A flat protein surface offers a binder no deep pocket to fill, so any grip has to be assembled from shallow contacts with side chains and exposed backbone. That was the problem posed by an Ig-like domain-containing protein from an unclassified Rhodococcus, where the site lay across several strands and their adjoining loops, mixing small, polar, charged and aromatic residues. The binder was a nanobody of 116 residues. All complexes of target and binder were modeled, so both the structures and the binding outcomes are predictions rather than measurements.

The target sequence was: MPTTTTTAPTTTPPPVTTTSEAPPPPPVEPPPPVAEPQTTYAAIGGAYYFTSPDGLFQCGIVPLSSRTEAGCQGTTTPVPPRPDDCMINWGNGIRVTNDGPAAFMCSGGVVYTSGGESMDPPLAVGATIAEGGYTCTSAENGISCANDATGHGFRIAPDSNEIY

The starting nanobody was: EVQLVESGGGLVQAGGSLGLSCSASGLTVSTNVNGWYRQAPGKQREFVARIFTDGFTVYADTVKGRFTISRDNAKNTVYLQMNSLKPEDTAVYYCSSISSSGESYWGQGTLVTVSS

Computed backbone of the complex, before any changes:
């Protein structure tokens, strides 16, 4: 590829950039709750992927051949004792499926990712995503997901979790 | 025998308010995760609101700012206050209660009709 040494053209008249002073500063009201993200996510392979606002949890609502599941992966405490049949990483996330309560995961790596070069878009605090019969909600203290047909679900944060 | 009994449903004009109650017996609401769901005819059940054991609450986007879930542990009752009602809020509303051991209980539902 040719190396270009680019001299910027100087044909522009003297810079007349008016400093638009839109100095909008009185921070007396609380910041808006930042409704910038919509709750709409584009499906990737039929799945919906998102992260917690702090980037600590990677989550998804993922169709499988026989059913859909929802889950989040990230470091959380406490973690229940490792079951005998888990030979790989234990307790690095929680998922809920069509049947029964949510459960901690036995996983060899991150499964709730679109696999893109960037982390999946964060679900803004207070927002929800409802797809495939599951509803996931973002809060300041973590993510919760539930199966809307059964009511079972989980809440996951770095220092707490709740399975129901 | 566990029972969850919803009450407070009925017919209300758009823009109005309605309060739902879910009285529990045979379980303790303060130690369970409690929720409200709704189902309109021909549609799947959808999440409305949830209150966790520590009192934290979450809402569906469609009701946020208009609905409030609460509980009274002394009365063993969960509530849903619905304000600024719209015709699209018309549905059968169900309460749910789920124990830490994963036992799942549902009420029979109460009909809310919002007329335009």
């Amino acid at each position: 590829m040719p190396t270009t040494t680019t001299t910027a053209p100087t044909t522009t008249p003297p810079p007349v950039t008016t400093t638009s002073e839109a100095p909008p500063p009185p921070p007396v009201e609380p910041p808006p709750p930042v409704a910038e993200p919509q709750t709409t996510y584009a499906a990737i392979g039929g799945a919906y992927y998102f992260t917690s606002p702090d980037g600590l949890f990677q989550c998804g609502i993922v169709p499988l051949s026989s059913r859909t599941e929802a889950g989040c992966q990230g470091t959380t405490t406490p973690v229940p004792p490792r079951p005998d049949d888990c030979m790989i990483n234990w307790g690095n996330g929680i998922r809920v499926t069509n049947d029964g309560p949510a459960a901690f995961m036995c996983s060899g790596g991150v499964v709730y990712t679109s696999g893109g070069e960037s982390m999946d878009p964060p679900l803004a605090v207070g927002a929800t995503i409802a797809e495939g019969g599951y509803t996931c909600t973002s809060a300041e203290n973590g993510i919760s997901c539930a199966n809307d047909a059964t009511g079972h679900g989980f809440r996951i944060a770095p220092d707490s979790n709740e399975i129901y | 025998e566990v029972q969850l009994v919803e009450s407070g449903g009925g017919l209300v004009q758009a823009g109005g308010s309605l309060g739902l109650s879910c009285s529990a017996s045979g379980l303790t609401v303060s130690t369970n995760v409690n929720g409200w769901y709704r189902q309109a005819p021909g549609k799947q059940r959808e999440f409305v609101a949830r209150i966790f054991t520590d009192g934290f609450t979450v809402y569906a986007d469609t009701v946020k700012g208009r609905f409030t879930i609460s509980r009274d542990n002394a009365k063993n009752t969960v509530y849903l206050q619905m304000n600024s009602l719209k015709p699209e809020d018309t549905a059968v509303y169900y309460c749910s209660s789920i124990s830490s051991s994963g036992e799942s209980y549902w009420g029979q539902g109460t009909l809310v009709t919002v007329s335009s």

Numbering runs sequentially along each chain, without an antibody numbering scheme. In the starting model, the binder's CDR2 lay against target residues Thr137, Ala139, Arg155, Glu162 and Tyr164, while CDR3 met the stretch from Thr150 to His152. The nanobody's framework also took part. Each design was made from, and compared with, the parent sequence, meaning the best one up to that point.

We began in CDR3 with Gly102→Arg, and the binder was now predicted to bind the target far more readily. Glycine had only grazed the target's Pro101 and His152. Arginine lay against Pro101 and Ile163 and made a hydrogen bond to the Ile163 backbone. Its long side chain, with a polar tip, probably allowed it to reach surface that glycine left unused. This became the parent sequence.

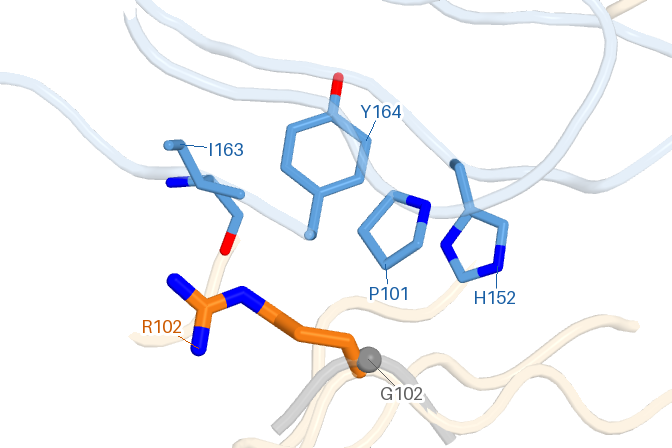
Gly102→Arg beside target Pro101, His152, Ile163 and Tyr164, with the old side chain gray, the new one orange and target residues blue. In every panel, a dashed line is a polar contact in that particular model; the text counts only contacts that most of the models share.

Arg50→Glu, in CDR2, probably left the binder binding much less tightly. Arginine had rested against the target's Tyr164, whereas the glutamate variant could not be placed reliably on the target. A negative charge may have been unwelcome within the interface, where it would be costly to strip of water. The parent was kept.

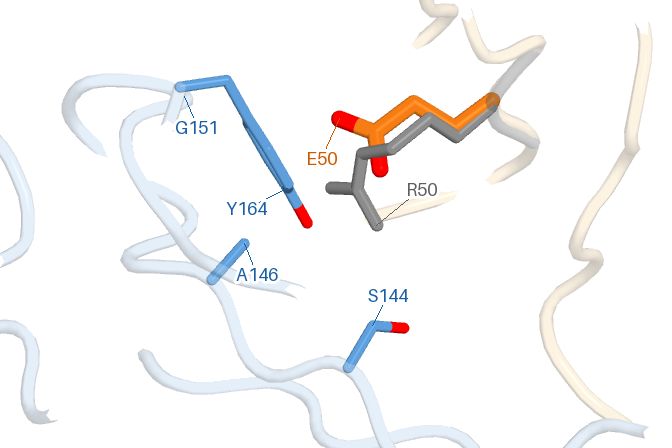
Arg50→Glu, laid onto the earlier pose, with target Ser144, Ala146, Gly151 and Tyr164.

Taken alone, Arg50→Tyr was also expected to bind far less tightly than the parent. The contact with target Tyr164 again gave way to an uncertain binding mode. Tyrosine is neutral, so acidity could not explain both results; perhaps a rigid ring could not fit where flexible arginine had. It was dropped.

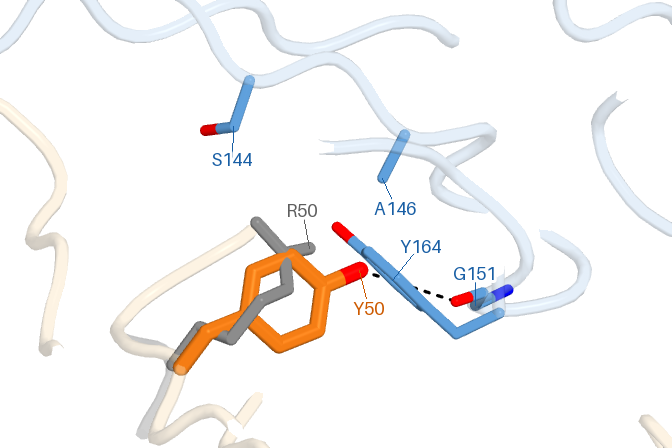
Arg50→Tyr with target Ser144, Ala146, Gly151 and Tyr164.

Introduced into CDR2, Thr53→Tyr gave a predicted affinity that was severely compromised. Threonine had hydrogen bonded to the target's Glu162, and tyrosine both bonded to that residue and leaned against it. The contacts therefore did not explain the loss, and threonine stayed.

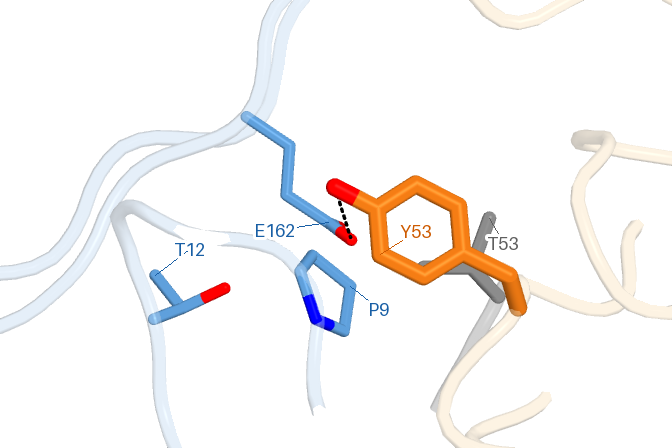
Thr53→Tyr, with the old binder laid onto the new pose, showing target Pro9, Thr12 and Glu162.

The complex with the CDR3 variant Ile98→Val was computed to hold about as tightly as the parent's. Isoleucine had touched target Gly151, His152 and Tyr164, while valine, one carbon shorter, retained only Tyr164. This suggested that the nonpolar contact with the tyrosine was the useful part. With no clear gain, the parent was unchanged.

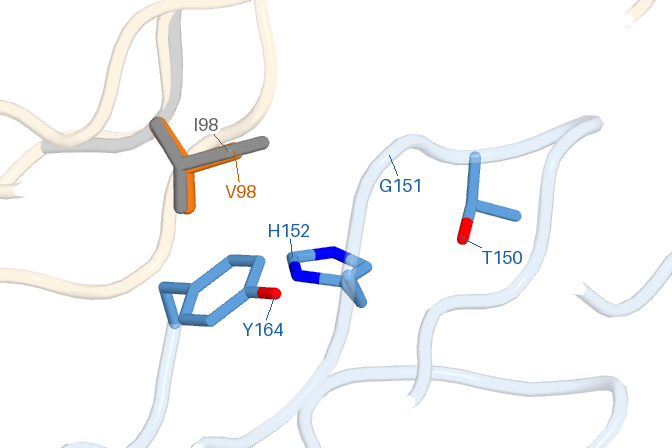
Ile98→Val with target Thr150, Gly151, His152 and Tyr164.

With Phe56→Gln in CDR2, the binder was predicted to bind less readily. In the parent, the phenyl ring covered target Ala139 and Asn141. Glutamine stayed against Asn141 and hydrogen bonded to it, but lost Ala139. A bond that water could equally supply was apparently poor compensation for nonpolar packing, and phenylalanine was retained.

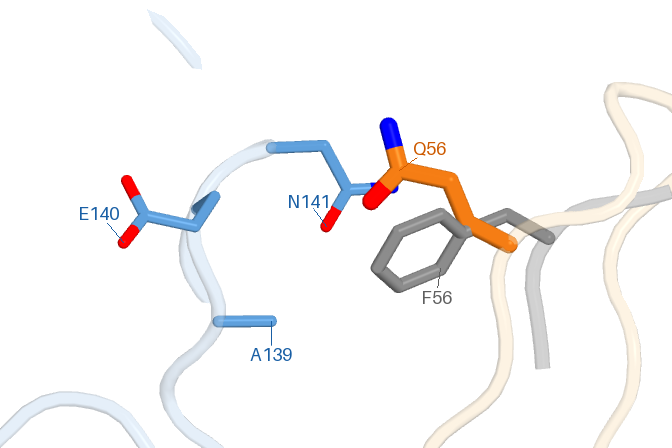
Phe56→Gln with target Ala139, Glu140 and Asn141.

Phe56→Asp/Ser104→Arg probably left the binder far weaker. The parent had the ring over target Ala139 and Asn141, and a hydrogen bond from CDR3 Ser104 to the backbone of target Thr150. The variant had no dependable placement. Losing the ring was consistent with the glutamine result, but the bulky arginine could also have been responsible. Neither mutation was kept.

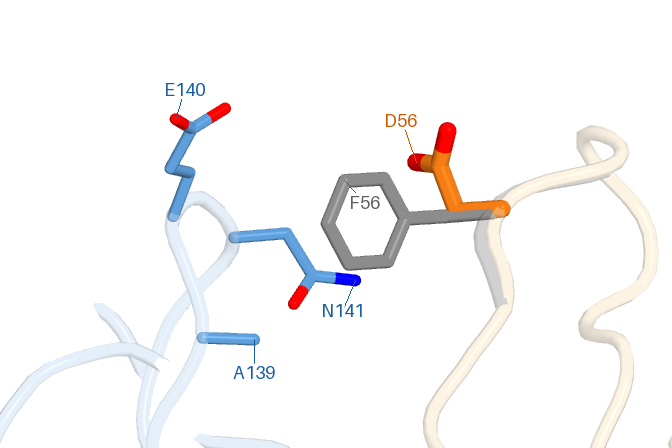
Phe56→Asp from this design, laid onto the earlier pose, with target Ala139, Glu140 and Asn141.

On its own, Ser104→Ala was predicted to bind more tightly than the parent. It gave up the hydrogen bond to the target's Thr150 backbone, and the alanine merely brushed Thr150 and His152. The contacts offered no clear reason for the gain, although the serine hydroxyl may have cost more to dehydrate than its bond repaid. Ala104 joined Arg102 in the parent sequence.

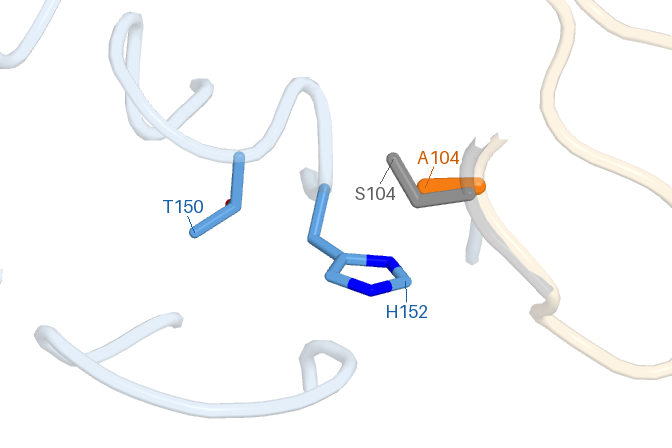
Ser104→Ala with target Thr150 and His152.

Introduced together, Val58→Asn/Arg102→Gly sharply compromised the predicted affinity. In CDR2, asparagine preserved valine's contact with target Thr137 and added a hydrogen bond to Ser144. In CDR3, arginine's packing against target Pro101, Ile163 and Tyr164 shrank to a faint touch on Pro101 and His152. Since this reversed the earlier large gain, losing arginine was the likely cause, though the effect of Asn58 could not be separated. The pair was discarded.

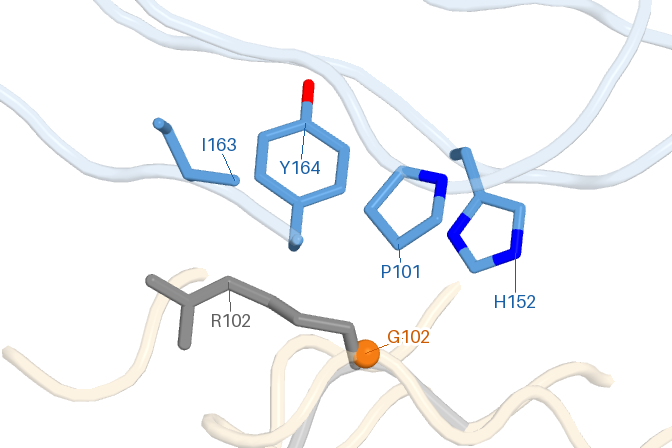
Arg102→Gly from this design, with target Pro101, His152, Ile163 and Tyr164.

The complex with Arg50→Trp/Tyr59→Phe, both in CDR2, was modeled as much less tight than the parent's. Arg50 had lain against target Tyr164, and Tyr59 had scarcely reached Thr128; the variant found no convincing arrangement. Another large ring at position 50 fitted the idea of crowding, but removing the Tyr59 hydroxyl was never tested separately. The parent stood.

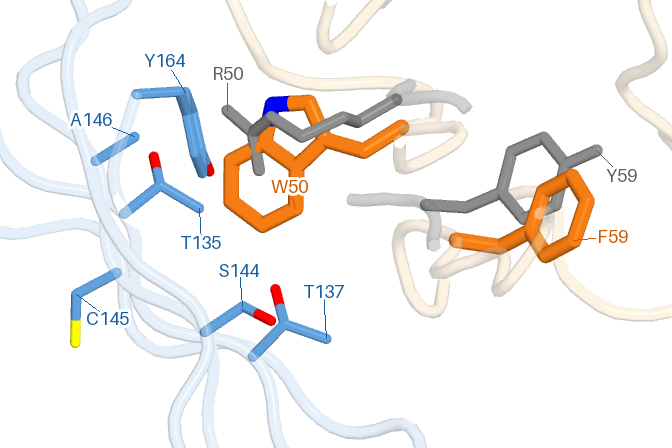
Arg50→Trp/Tyr59→Phe with target Thr135, Thr137, Ser144, Cys145, Ala146 and Tyr164.

Carrying Arg50→Ser/Ile98→Val, the binder was predicted to bind more readily. Serine made no persistent target contact where arginine had met Tyr164, and valine kept Tyr164 while giving up Gly151. The whole binder shifted. Its Phe52 gained contact with target Glu162, its Phe56 moved from Asn141 to Arg155, and its Lys64 lost a hydrogen bond to the Gly126 backbone.

Valine had been neutral in an earlier parent, which hinted that a small, uncharged residue at position 50 let the binder settle differently. Serine was not tested alone, however, so the credit belonged to the pair. Both mutations were carried forward.

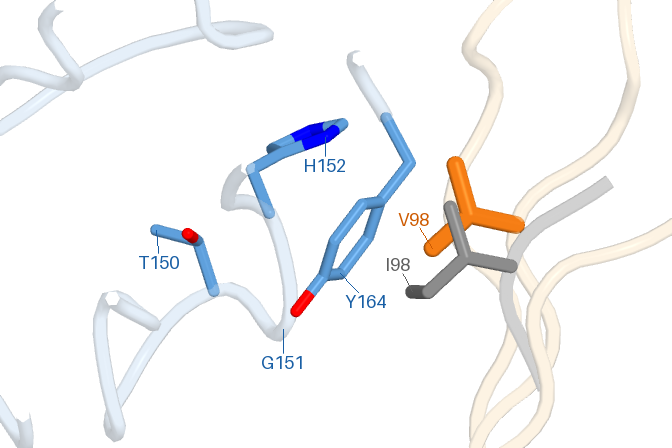
Ile98→Val from this design, with target Thr150, Gly151, His152 and Tyr164.

Asp54→His, in CDR2, probably left the binder binding far less tightly. Aspartate had formed a salt bridge with the target's Arg155, while also sitting near the like-charged Glu162. With histidine, the model no longer settled on a position. The salt bridge apparently mattered more than any repulsion that was relieved, and aspartate stayed.

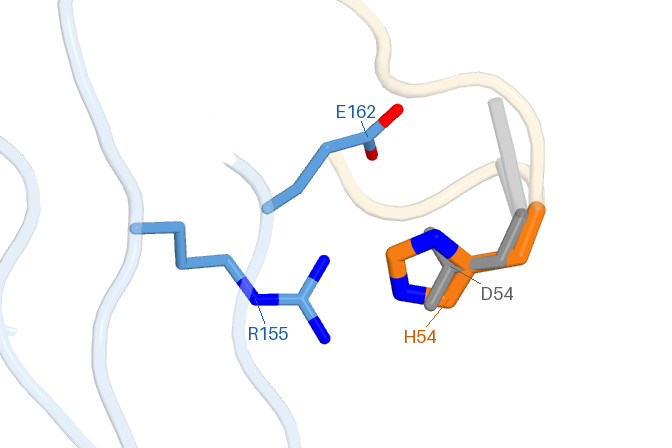
Asp54→His, laid onto the earlier pose, with target Arg155 and Glu162.

By itself, Phe52→Tyr in CDR2 was expected to bind far less tightly than the parent. The phenyl ring had nestled among target Arg155, Glu162 and Tyr164, and adding just a hydroxyl left the complex poorly defined. The ring may have been too closely enclosed to accept an extra polar atom. Phenylalanine was retained.

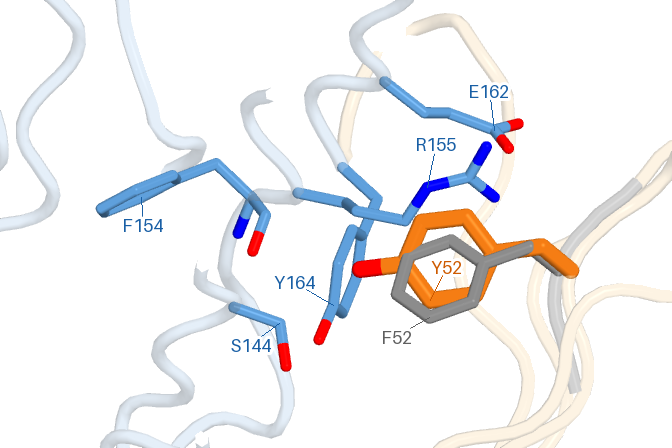
Phe52→Tyr, laid onto the earlier pose, with target Ser144, Phe154, Arg155, Glu162 and Tyr164.

Introduced into the binder, Phe56→Gln/Val58→Asn gave a greatly compromised predicted affinity. The parent's residues had covered target Ala139, Arg155 and Thr137, and the variant lacked a trustworthy placement. Two polar amides probably made a poor substitute for this nonpolar patch, although their shares of the loss were unknown. Neither was adopted.

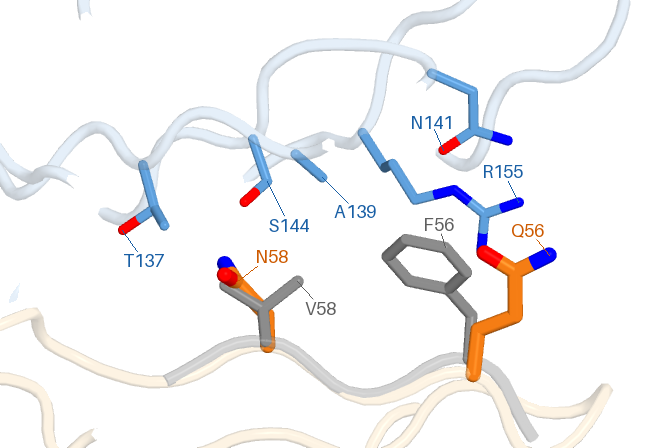
Phe56→Gln/Val58→Asn, laid onto the earlier pose, with target Thr137, Ala139, Asn141, Ser144 and Arg155.

The complex with Val33→Ile/Asp54→Gly was computed to be much weaker than the parent's. Val33, in CDR1, had sat against target Glu162 and Tyr164, and Asp54 had paired with Arg155. No reliable binding mode remained. Removing the salt bridge echoed the histidine result, but the larger isoleucine might also have crowded the interface. The parent was kept.

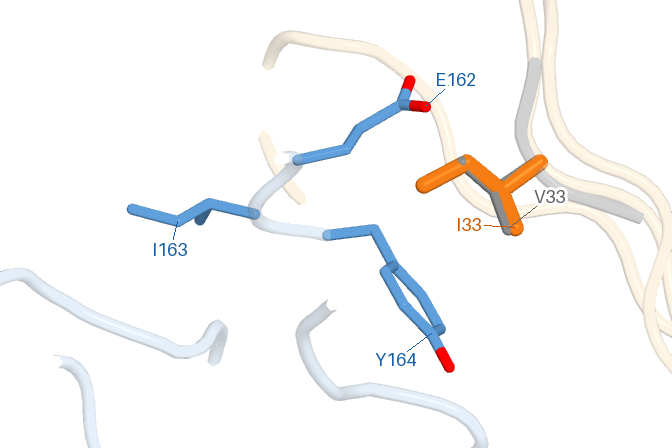
Val33→Ile from this design, laid onto the earlier pose, with target Glu162, Ile163 and Tyr164.

The best design overall thus carried Arg50→Ser/Ile98→Val/Gly102→Arg/Ser104→Ala. Its interface was modeled with confidence, and it was predicted to bind far more tightly than the starting nanobody.

Its sequence was: EVQLVESGGGLVQAGGSLGLSCSASGLTVSTNVNGWYRQAPGKQREFVASIFTDGFTVYADTVKGRFTISRDNAKNTVYLQMNSLKPEDTAVYYCSSVSSSREAYWGQGTLVTVSS

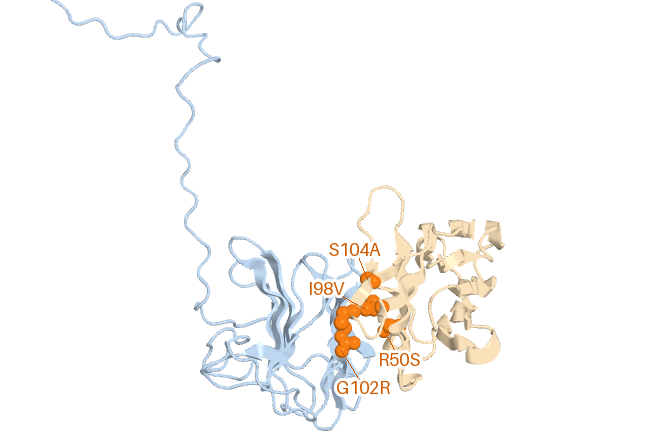
The whole final complex, with the target pale blue, the binder pale orange and the side chains that differ from the start shown as orange spheres.

What, then, did this target want? The predictions favored a close fit around its Arg155, Glu162, Ile163 and Tyr164. On the binder, that meant phenylalanines at 52 and 56, aspartate at 54 to pair with Arg155, threonine at 53 to bond with Glu162, and arginine at 102 to reach Pro101 and the Ile163 backbone. Valines at 33, 58 and 98 supplied compact nonpolar contacts, though only 98 was varied alone, and there isoleucine served about as well. Small residues were favored at 104 and, together with Val98, at 50. Framework residues Tyr37, Arg45, Phe47, Asp61 and Trp106 completed the modeled interface but were never varied.

The predictions argued against an acid or a large ring at binder position 50, tyrosine at 52 or 53, polar replacements at 56, and losing the charge at 54. They generally favored preserving snug packing over adding hydrogen bonds between polar side chains.